# A minibinder for the salt-induced outer membrane protein

The target is the salt-induced outer membrane protein from Gammaproteobacteria.

Target sequence: MQHLKLATAIALISTSLSATVNAEEVSEPNWDATAELGFVMTSGNSDTETLNAKFNASTEYTDWKHTLQLEALNSSSNDVSSAERYFAEAQSDRKLSDRAYALGVISWEKDRFSGFDHQTSIALGLGYKAIAEDNMELNFELAPGYRVIEDNNGNNEEDSIIRAAEIFSWKFNETSSLDQFLNTEAGDSNTVTRFGISLTSQVQEALSMKVGYTIKHSSDVPAGADKTDRETSVTLVYKL

Starting binder: MKDELHELFFITLGSVLRKSAENGKMSGIEIFKELMKELIKEYSKYEESKKFAKTLKEFYDAFFN

Computed backbone of the complex, before any changes:
């Protein structure tokens, strides 16, 4: 029941965004968008096997690149939730030179079983394209920022953070790509590091399949929470 | 066992990419299929990942039969 409503909401958002892009294509940049549905094995704060949904959109024109990422994972058995995580992130990049760019990023995460209710971060900084080829990109980012964490008691904690990221993408032929990322948000009260790697292959014109693995590590967690969460997934990726 | 499952993904991915480089003839879809077959094989060896391995096999059979 809850998964059907979530899937319906994701489908409606994807349809609306696609229609908006098509209606404005003549006067606005084109957006590349994907919808994903994956089967995920998780361990750490939640040990479940469940479905994960993801939406990604990006556009690049002249001196700007904008990206949006939405993720939802919800697992329950007999009306008792065993995993509930939502994530949203938007980033804008402004080209400064052939290899340098300025960036602004805002992100939000709710993870019911992480020991915190939600957190929001914003960062502004610089990026560098160490590799910028048609089939291979390697970017490094460094951005000071600010994070607000709301705990389960309604208390807010605010941190100054430094965000550092490495993003690698390799399209090694017309149908297949390898993607890897590493990012860290280091703050006074907690340092959160995420690593991921995945292989994607096109199986039909608009449909690809992805297998991947991600790790999230938090340096400081509430009593009873695990510092490390892992996900291994197989995912269907639909190009909108 | 969690760390070992994580290492299995990396080891398997690295092995398939190395095999592709040595053979020189693998297309992208062949690399992906090989990775899936090896992940199915390796994850089937552990109770913590048997269900995931079964799901991988169902996806493989559905699209590559």
């Amino acid at each position: 029941m809850q998964h059907l409503k979530l899937a319906t909401a994701i489908a409606l958002i994807s349809t609306s965004l696609s229609a908006t892009v098509n209606a404005e294509e003549v006067s606005e940049p084109n957006w590349d968008a994907t919808a994903e549905l994956g089967f995920v094995m998780t361990s750490g704060n939640s040990d479940t096997e469940t479905l994960n949904a993801k939406f990604n959109a990006s556009t690049e024109y002249t001196d700007w690149k904008h990206t949006l990422q939405l993720e939802a994972l919800n697992s329950s058995s007999n009306d008792v939730s065993s995993a509930e995580r939502y994530f949203a992130e938007a980033q804008s990049d402004r080209k400064l030179s052939d290899r340098a760019y300025a960036l602004g990023v805002i992100s939000w995460e709710k993870d019911r079983f992480s020991g915190f209710d939600h957190q929001t971060s914003i960062a502004l900084g610089l990026g560098y394209k160490a590799i910028a080829e048609d089939n291979m990109e390697l970017n490094f980012e460094l951005a000071p920022g600010y994070r607000v964490i709301e705990d389960n008691n309604g208390n807010n904690e605010e941190d100054s953070i430094i965000r550092a990221a490495e993003i690698f993408s390799w399209k090694f032929n017309e149908t297949s790509s390898l993607d890897q990322f590493l990012n860290t948000e280091a703050g006074d009260s907690n340092t959160v590091t995420r690593f991921g790697i995945s292989l994607t292959s096109q199986v039909q014109e608009a449909l690809s399949m992805k297998v991947g693995y991600t790790i999230k590590h938090s340096s400081d967690v509430p009593a009873g929470a695990d510092k490390t969460d892992r996900e291994t997934s197989v995912t269907l990726v639909y190009k909108l | 066992m969690k760390d070992e499952l994580h290492e299995l993904f990396f080891i398997t991915l690295g092995s398939v990419l190395r095999k592709s480089a040595e053979n020189g003839k693998m297309s992208g879809i062949e690399i992906f299929k090989e990775l899936m077959k090896e992940l199915i094989k390796e994850y089937s060896k552990y109770e913590e990942s048997k269900k995931f391995a079964k799901t991988l096999k169902e996806f493989y059979d559905a699209f590559f039969n």

All structures and outcomes here are computed predictions, untested by experiment.

## The strand face around target V211 and V234

The first variant combines binder substitutions L35N and L56F, and predicted binding is reduced. In the starting design, helix 2 residue L35 lies against target L199 and V211, while helix 3 residue L56 meets target V234. The variant has no reliable modelled placement. Either a polar amide on this hydrophobic face or a bulkier ring could be responsible.

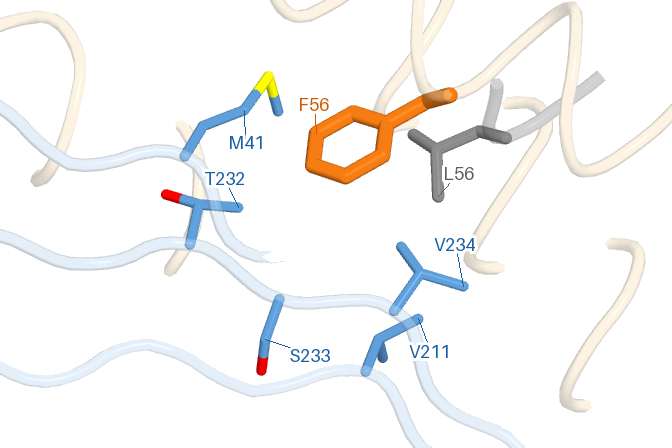
Binder L56F near target V211, T232 and V234, with the old side chain gray, the new one orange and target residues blue. Dashes in these pictures mark polar contacts in a single prediction; some don't hold up in repeat predictions, and the text doesn't count them.

With L56E alone, predicted affinity falls. The glutamate cannot be placed with confidence, but it replaces a leucine touching target V234, and burying a charge there is probably costly. The starting design remains the incumbent.

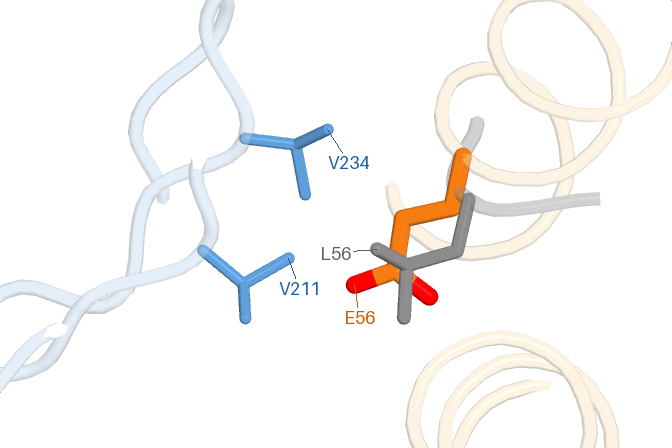
Binder L56E beside target V211 and V234.

Together, F9W, S49D and F63Y are computed to be unfavorable. In the incumbent, binder F9 covers target I197 and V211 through Y213, binder S49 touches target M41, and binder F63 sits among target V203, L207, M209 and L236. Each substitution adds bulk or polarity to a largely nonpolar site, but the pose is uncertain and none can be singled out.

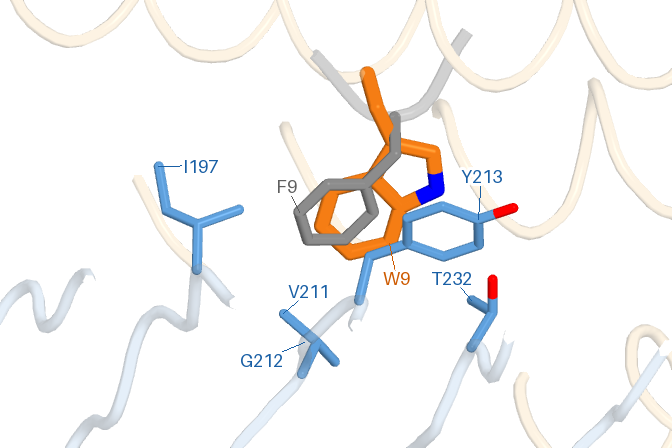
Binder F9W, overlaid on the incumbent's pose, with target I197, V211, G212 and Y213.

## Helix 1 and target Y213

H6Y, F9L and F10Q come next, and predicted affinity decreases. The original helix 1 side chains form a continuous patch: H6 against target Y213 and R230, F9 over the neighboring strand surface, and F10 against target F195 and I197. With the whole patch altered and no dependable new contacts, the result says little about any one position.

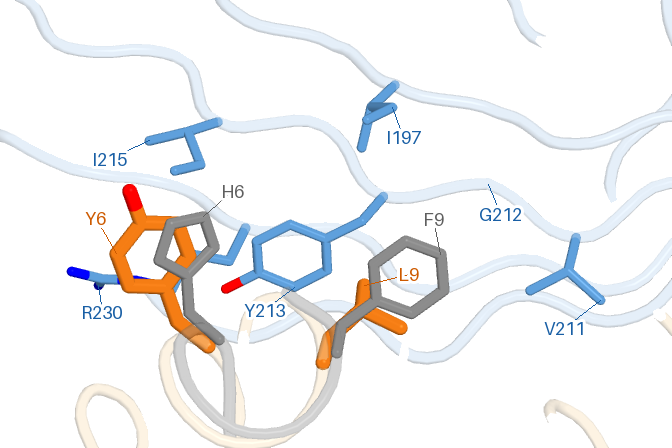
Binder H6Y and F9L with target I197, V211, Y213 and R230.

Pairing H6Q with F32Y reduces predicted binding. Glutamine removes the ring beside target Y213, while tyrosine adds a hydroxyl where binder F32 lies across target L199 through S201 and M209 through V211. A buried hydroxyl without a partner would be costly, although the modelled complex is too uncertain to show this.

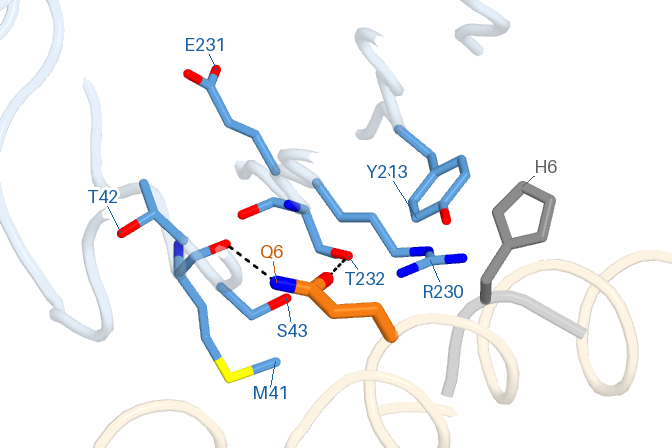
Binder H6Q among target S43, Y213, R230 and T232.

The next variant carries only F10L, and predicted affinity rises sharply. Whereas phenylalanine contacts target F195 and I197, leucine rests on target Y213, and binder F9 gains a contact with target T232. The smaller, still hydrophobic side chain may let helix 1 settle differently on the sheet. F10L is carried forward in the new incumbent.

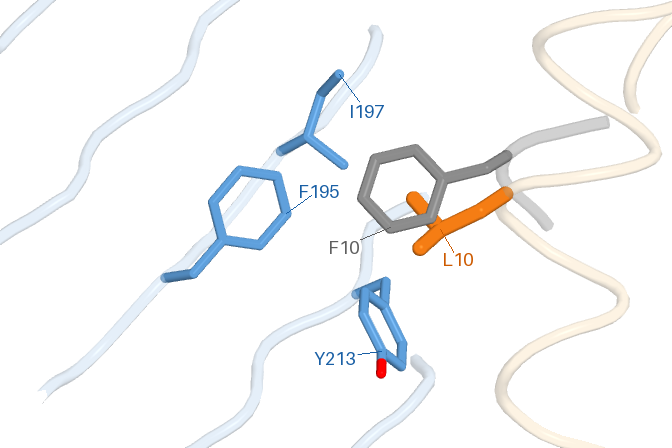
Binder F10L with target F195, I197 and Y213.

On that background, H6Y with L10V is computed to be strongly unfavorable. The incumbent's H6 now nestles between target M41, T42, Y213 and R230 through T232, hydrogen bonding to target S43 and T232. Tyrosine is unlikely to reproduce that geometry, and the shorter, β-branched valine may not reach target Y213. Both ideas are inferences, since the variant lacks a trustworthy pose.

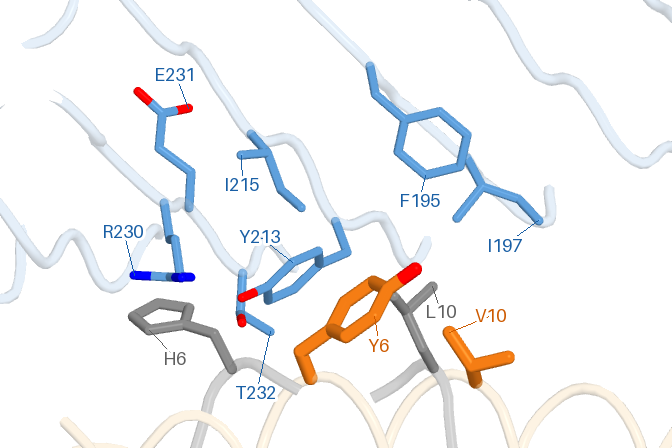
Binder H6Y and L10V near target I197, Y213, R230 and T232.

## The patches around target M41 and L199

When E48L and F52Y are introduced, predicted affinity falls steeply. Binder loop residue E48 only grazes target M41 and E49, whereas binder F52 sits firmly against target F39, M41, T232 and S233. A hydroxyl may fit that site poorly, but the new contacts are unresolved and the loop substitution could also contribute.

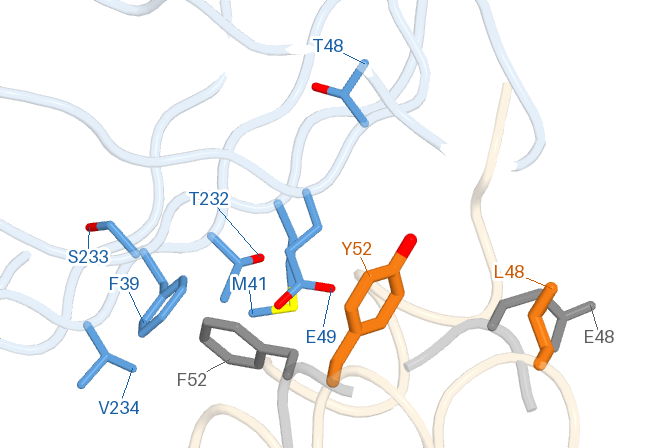
Binder F52Y and E48L with target F39, M41, E49 and T232.

K2R and F32M are tried together, and predicted binding is improved. Binder K2 touches target S43 and forms a salt bridge with target D47, while arginine keeps no consistent contact. Binder M32 retains target L199 through S201 and V211 but gives up M209 and K210. Elsewhere, binder F52 gains target V234 and binder F64 gains target M209, while binder L35 and Y43 lose target L199 and T232, respectively. Flexible methionine may help helix 3 settle, though these mixed changes do not clearly explain the gain. Both substitutions are kept.

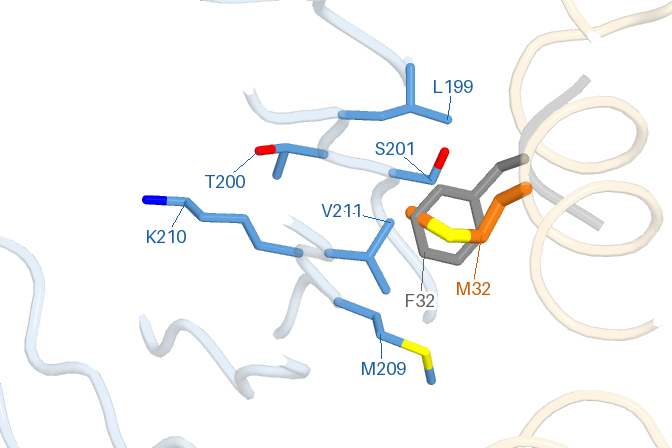
Binder F32M over target L199, S201, M209 and V211.

For H6D with F9S, predicted affinity decreases greatly. Aspartate replaces the histidine that hydrogen bonds to target S43 and T232, and serine removes the ring covering target V211, G212, Y213 and T232. No reliable arrangement emerges, plausibly because these small polar residues cannot fill the space under helix 1.

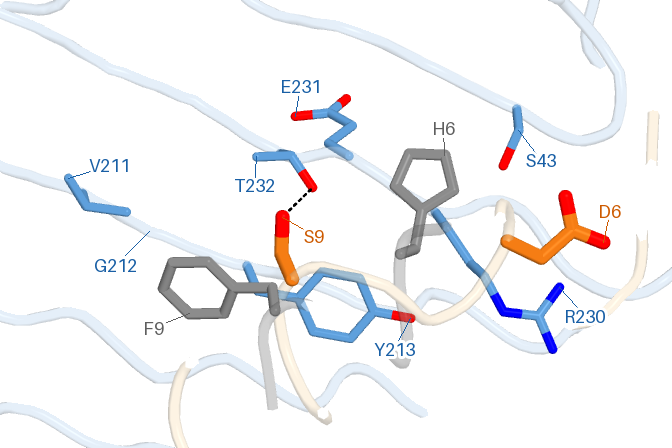
Binder H6D and F9S with target S43, V211, Y213, R230 and T232.

Combining L10V, F52V and F59R greatly reduces predicted binding. The valines shorten side chains that meet target Y213 and the target's F39 and M41 patch, while arginine puts a charge where binder F59 touches target M209, V234 and L236. Lost hydrophobic coverage is a likely cause, but the variant's position on the target is uncertain.

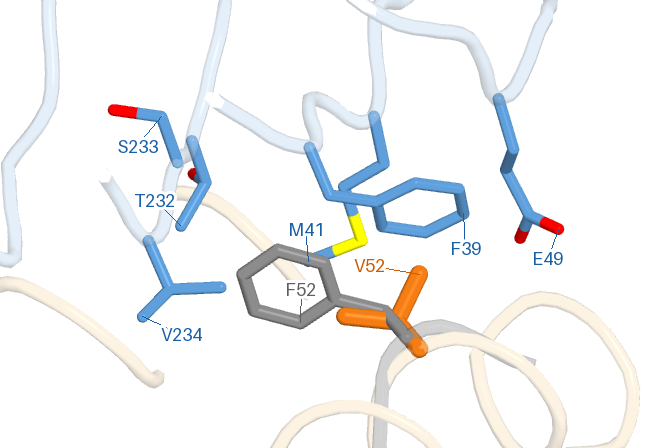
Binder F52V, overlaid on the incumbent's pose, with target F39, M41, T232 and V234.

The pair F9L and F59L is computed to be favorable. Binder L9 keeps the phenylalanine's partners, target V211, G212, Y213 and T232. Binder L59 holds target V234 and trades M209 and L236 for F39. Binder R2 now touches target M41 and hydrogen bonds to the backbone of target T42 and T48, although binder K51 and F52 lose target F39, and F52 also loses target V234. Both leucines join the incumbent. Neither site appears to require an aromatic ring, and the earlier loss involving F9L may reflect its companion substitutions or its different background.

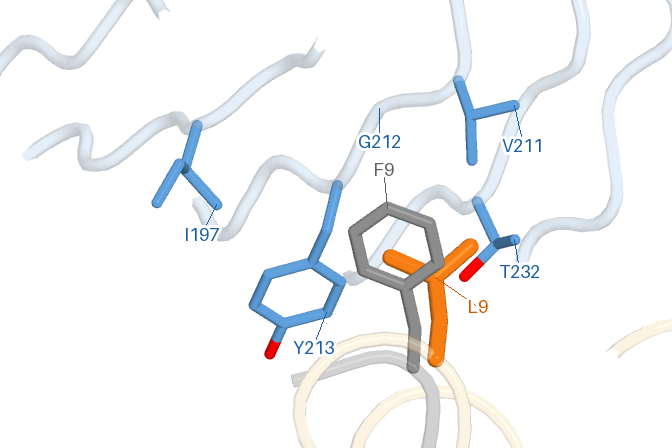
Binder F9L against target V211, G212, Y213 and T232.

## The surface from target N173 to V203

With S27T, predicted binding is essentially unchanged. Serine and threonine alike only brush target N173 from a binder loop, so the added methyl seems to have little to engage. Binder R2 loses its contact with target M41 and its hydrogen bond to target T48 without evident cost. The incumbent keeps S27.

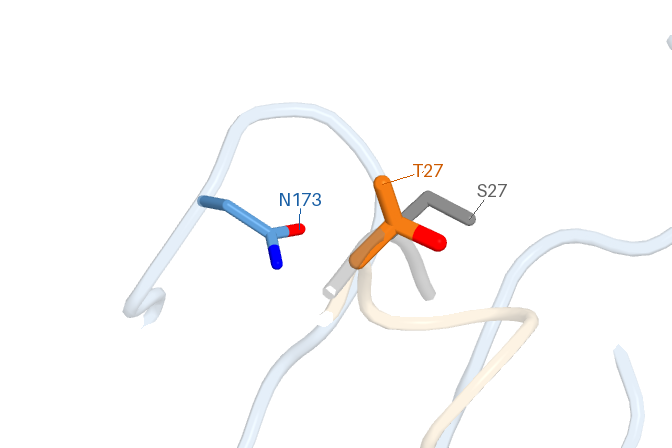
Binder S27T beside target N173.

L13F follows in helix 1, and predicted affinity falls sharply. Leucine touches target I197 and L199, and phenylalanine extends this to S198 and V211. Binder I31 gains target L199 and binder F52 gains target F39 and E49, while binder L59 loses target F39. The added contacts do not explain the outcome, though a larger ring might strain the fit between helix and sheet.

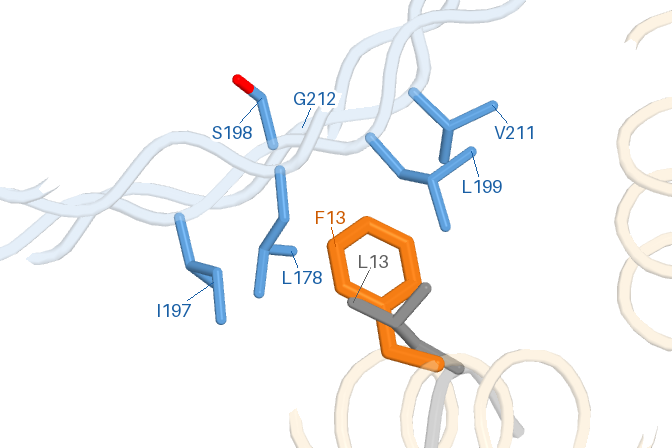
Binder L13F with target I197, S198, L199 and V211.

G24P, I29Y and T55K arrive together, and predicted affinity increases. Binder position 24 has no persistent target contact as glycine or proline. Binder I29 merely skims target Q202 and V203, whereas tyrosine rests against V203. Binder K55, like the threonine, touches target F39. Binder L17, L39 and F52 gain target L199, V211 and F39, respectively, while binder R2 loses target M41 and binder L59 loses target V234. The tyrosine's reach or a stiffer loop could help, but their effects cannot be separated. All three substitutions are carried forward.

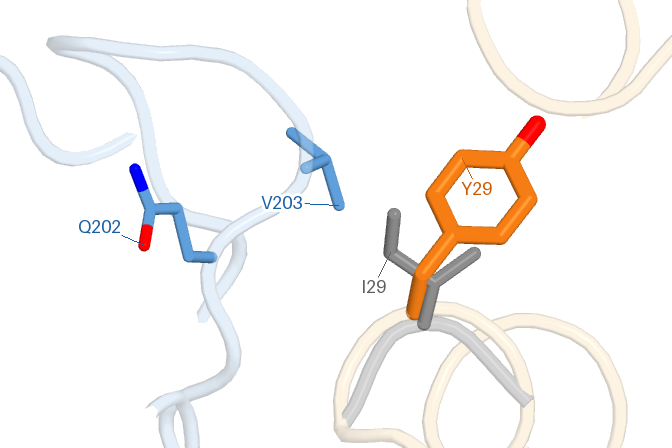
Binder I29Y beside target Q202 and V203.

With L13Y and L17Y, predicted binding is strongly reduced. Binder L13 touches target L199, and its replacement adds target I197 and hydrogen bonds to the backbone of target L199 and V211. Binder L17 lies on target L178 and L199, but tyrosine there makes no lasting contact. Among other shifts, binder L9 loses target T232 and binder I31 loses target F172. As with L13F, a ring at position 13 may be too bulky despite its extra contacts, although the loss at position 17 could matter as much.

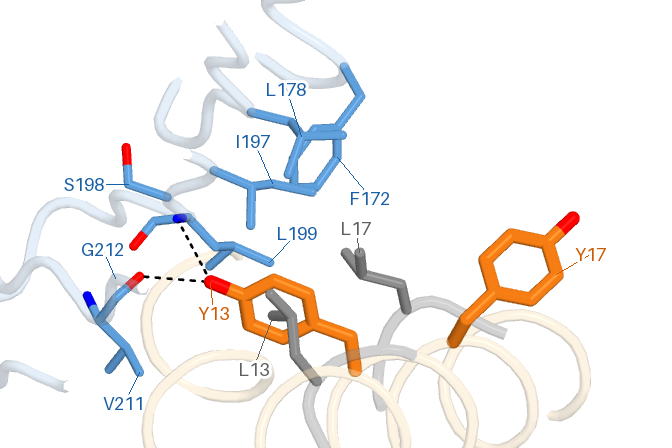
Binder L13Y and L17Y with target F172, L178, I197, L199 and V211.

## The whole interface

The best design carries K2R, F9L, F10L, G24P, I29Y, F32M, T55K and F59L. Its predicted binding is greatly improved over the start, and its interface is modelled with confidence.

Final binder: MRDELHELLLITLGSVLRKSAENPKMSGYEIMKELMKELIKEYSKYEESKKFAKKLKELYDAFFN

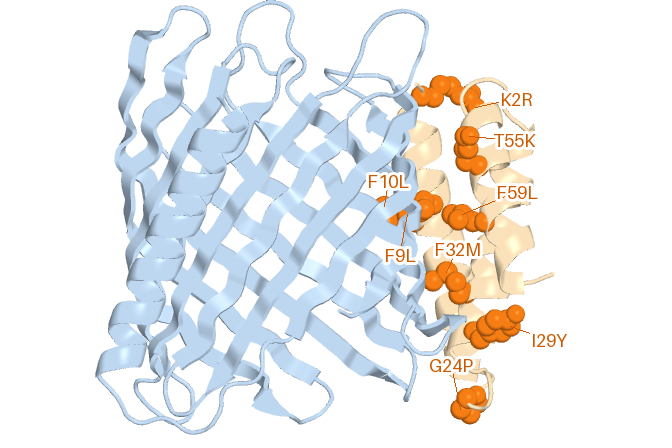
The final complex, with the target pale blue, the binder pale orange and side chains that differ from the start as orange spheres.

The predictions favor a broad hydrophobic binder face laid across the target's strands, with a polar anchor at one end. That anchor is binder H6, which hydrogen bonds to target S43 and T232, alongside a salt bridge from binder D3 to target R230. Every variant replacing H6 has lower predicted affinity, though none changes it alone.

Along helix 1, the models favor leucine at binder positions 9, 10, 13 and 17, covering target V211, Y213, L199 and L178. Single substitutions support this most clearly at positions 10 and 13, where leucine is strongly preferred to phenylalanine. In helices 2 and 3, aliphatic or flexible binder residues M32, L35, M36, L56 and L59 cover the sheet from target L199 to L236. Rings remain toward the edges, with binder F52 on target F39 and M41, and binder Y29, F63 and F64 around target V203.

The predictions argue against a charge at binder position 56 and aromatic bulk at position 13. Less directly, because the substitutions come in combination, they disfavor small polar or charged residues at positions 9, 35 and 59, valine at 10 and 52, and tyrosine at 32, 52 and 63. Overall, they favor nonpolar side chains sized to their sites over larger ones that simply touch more of the target.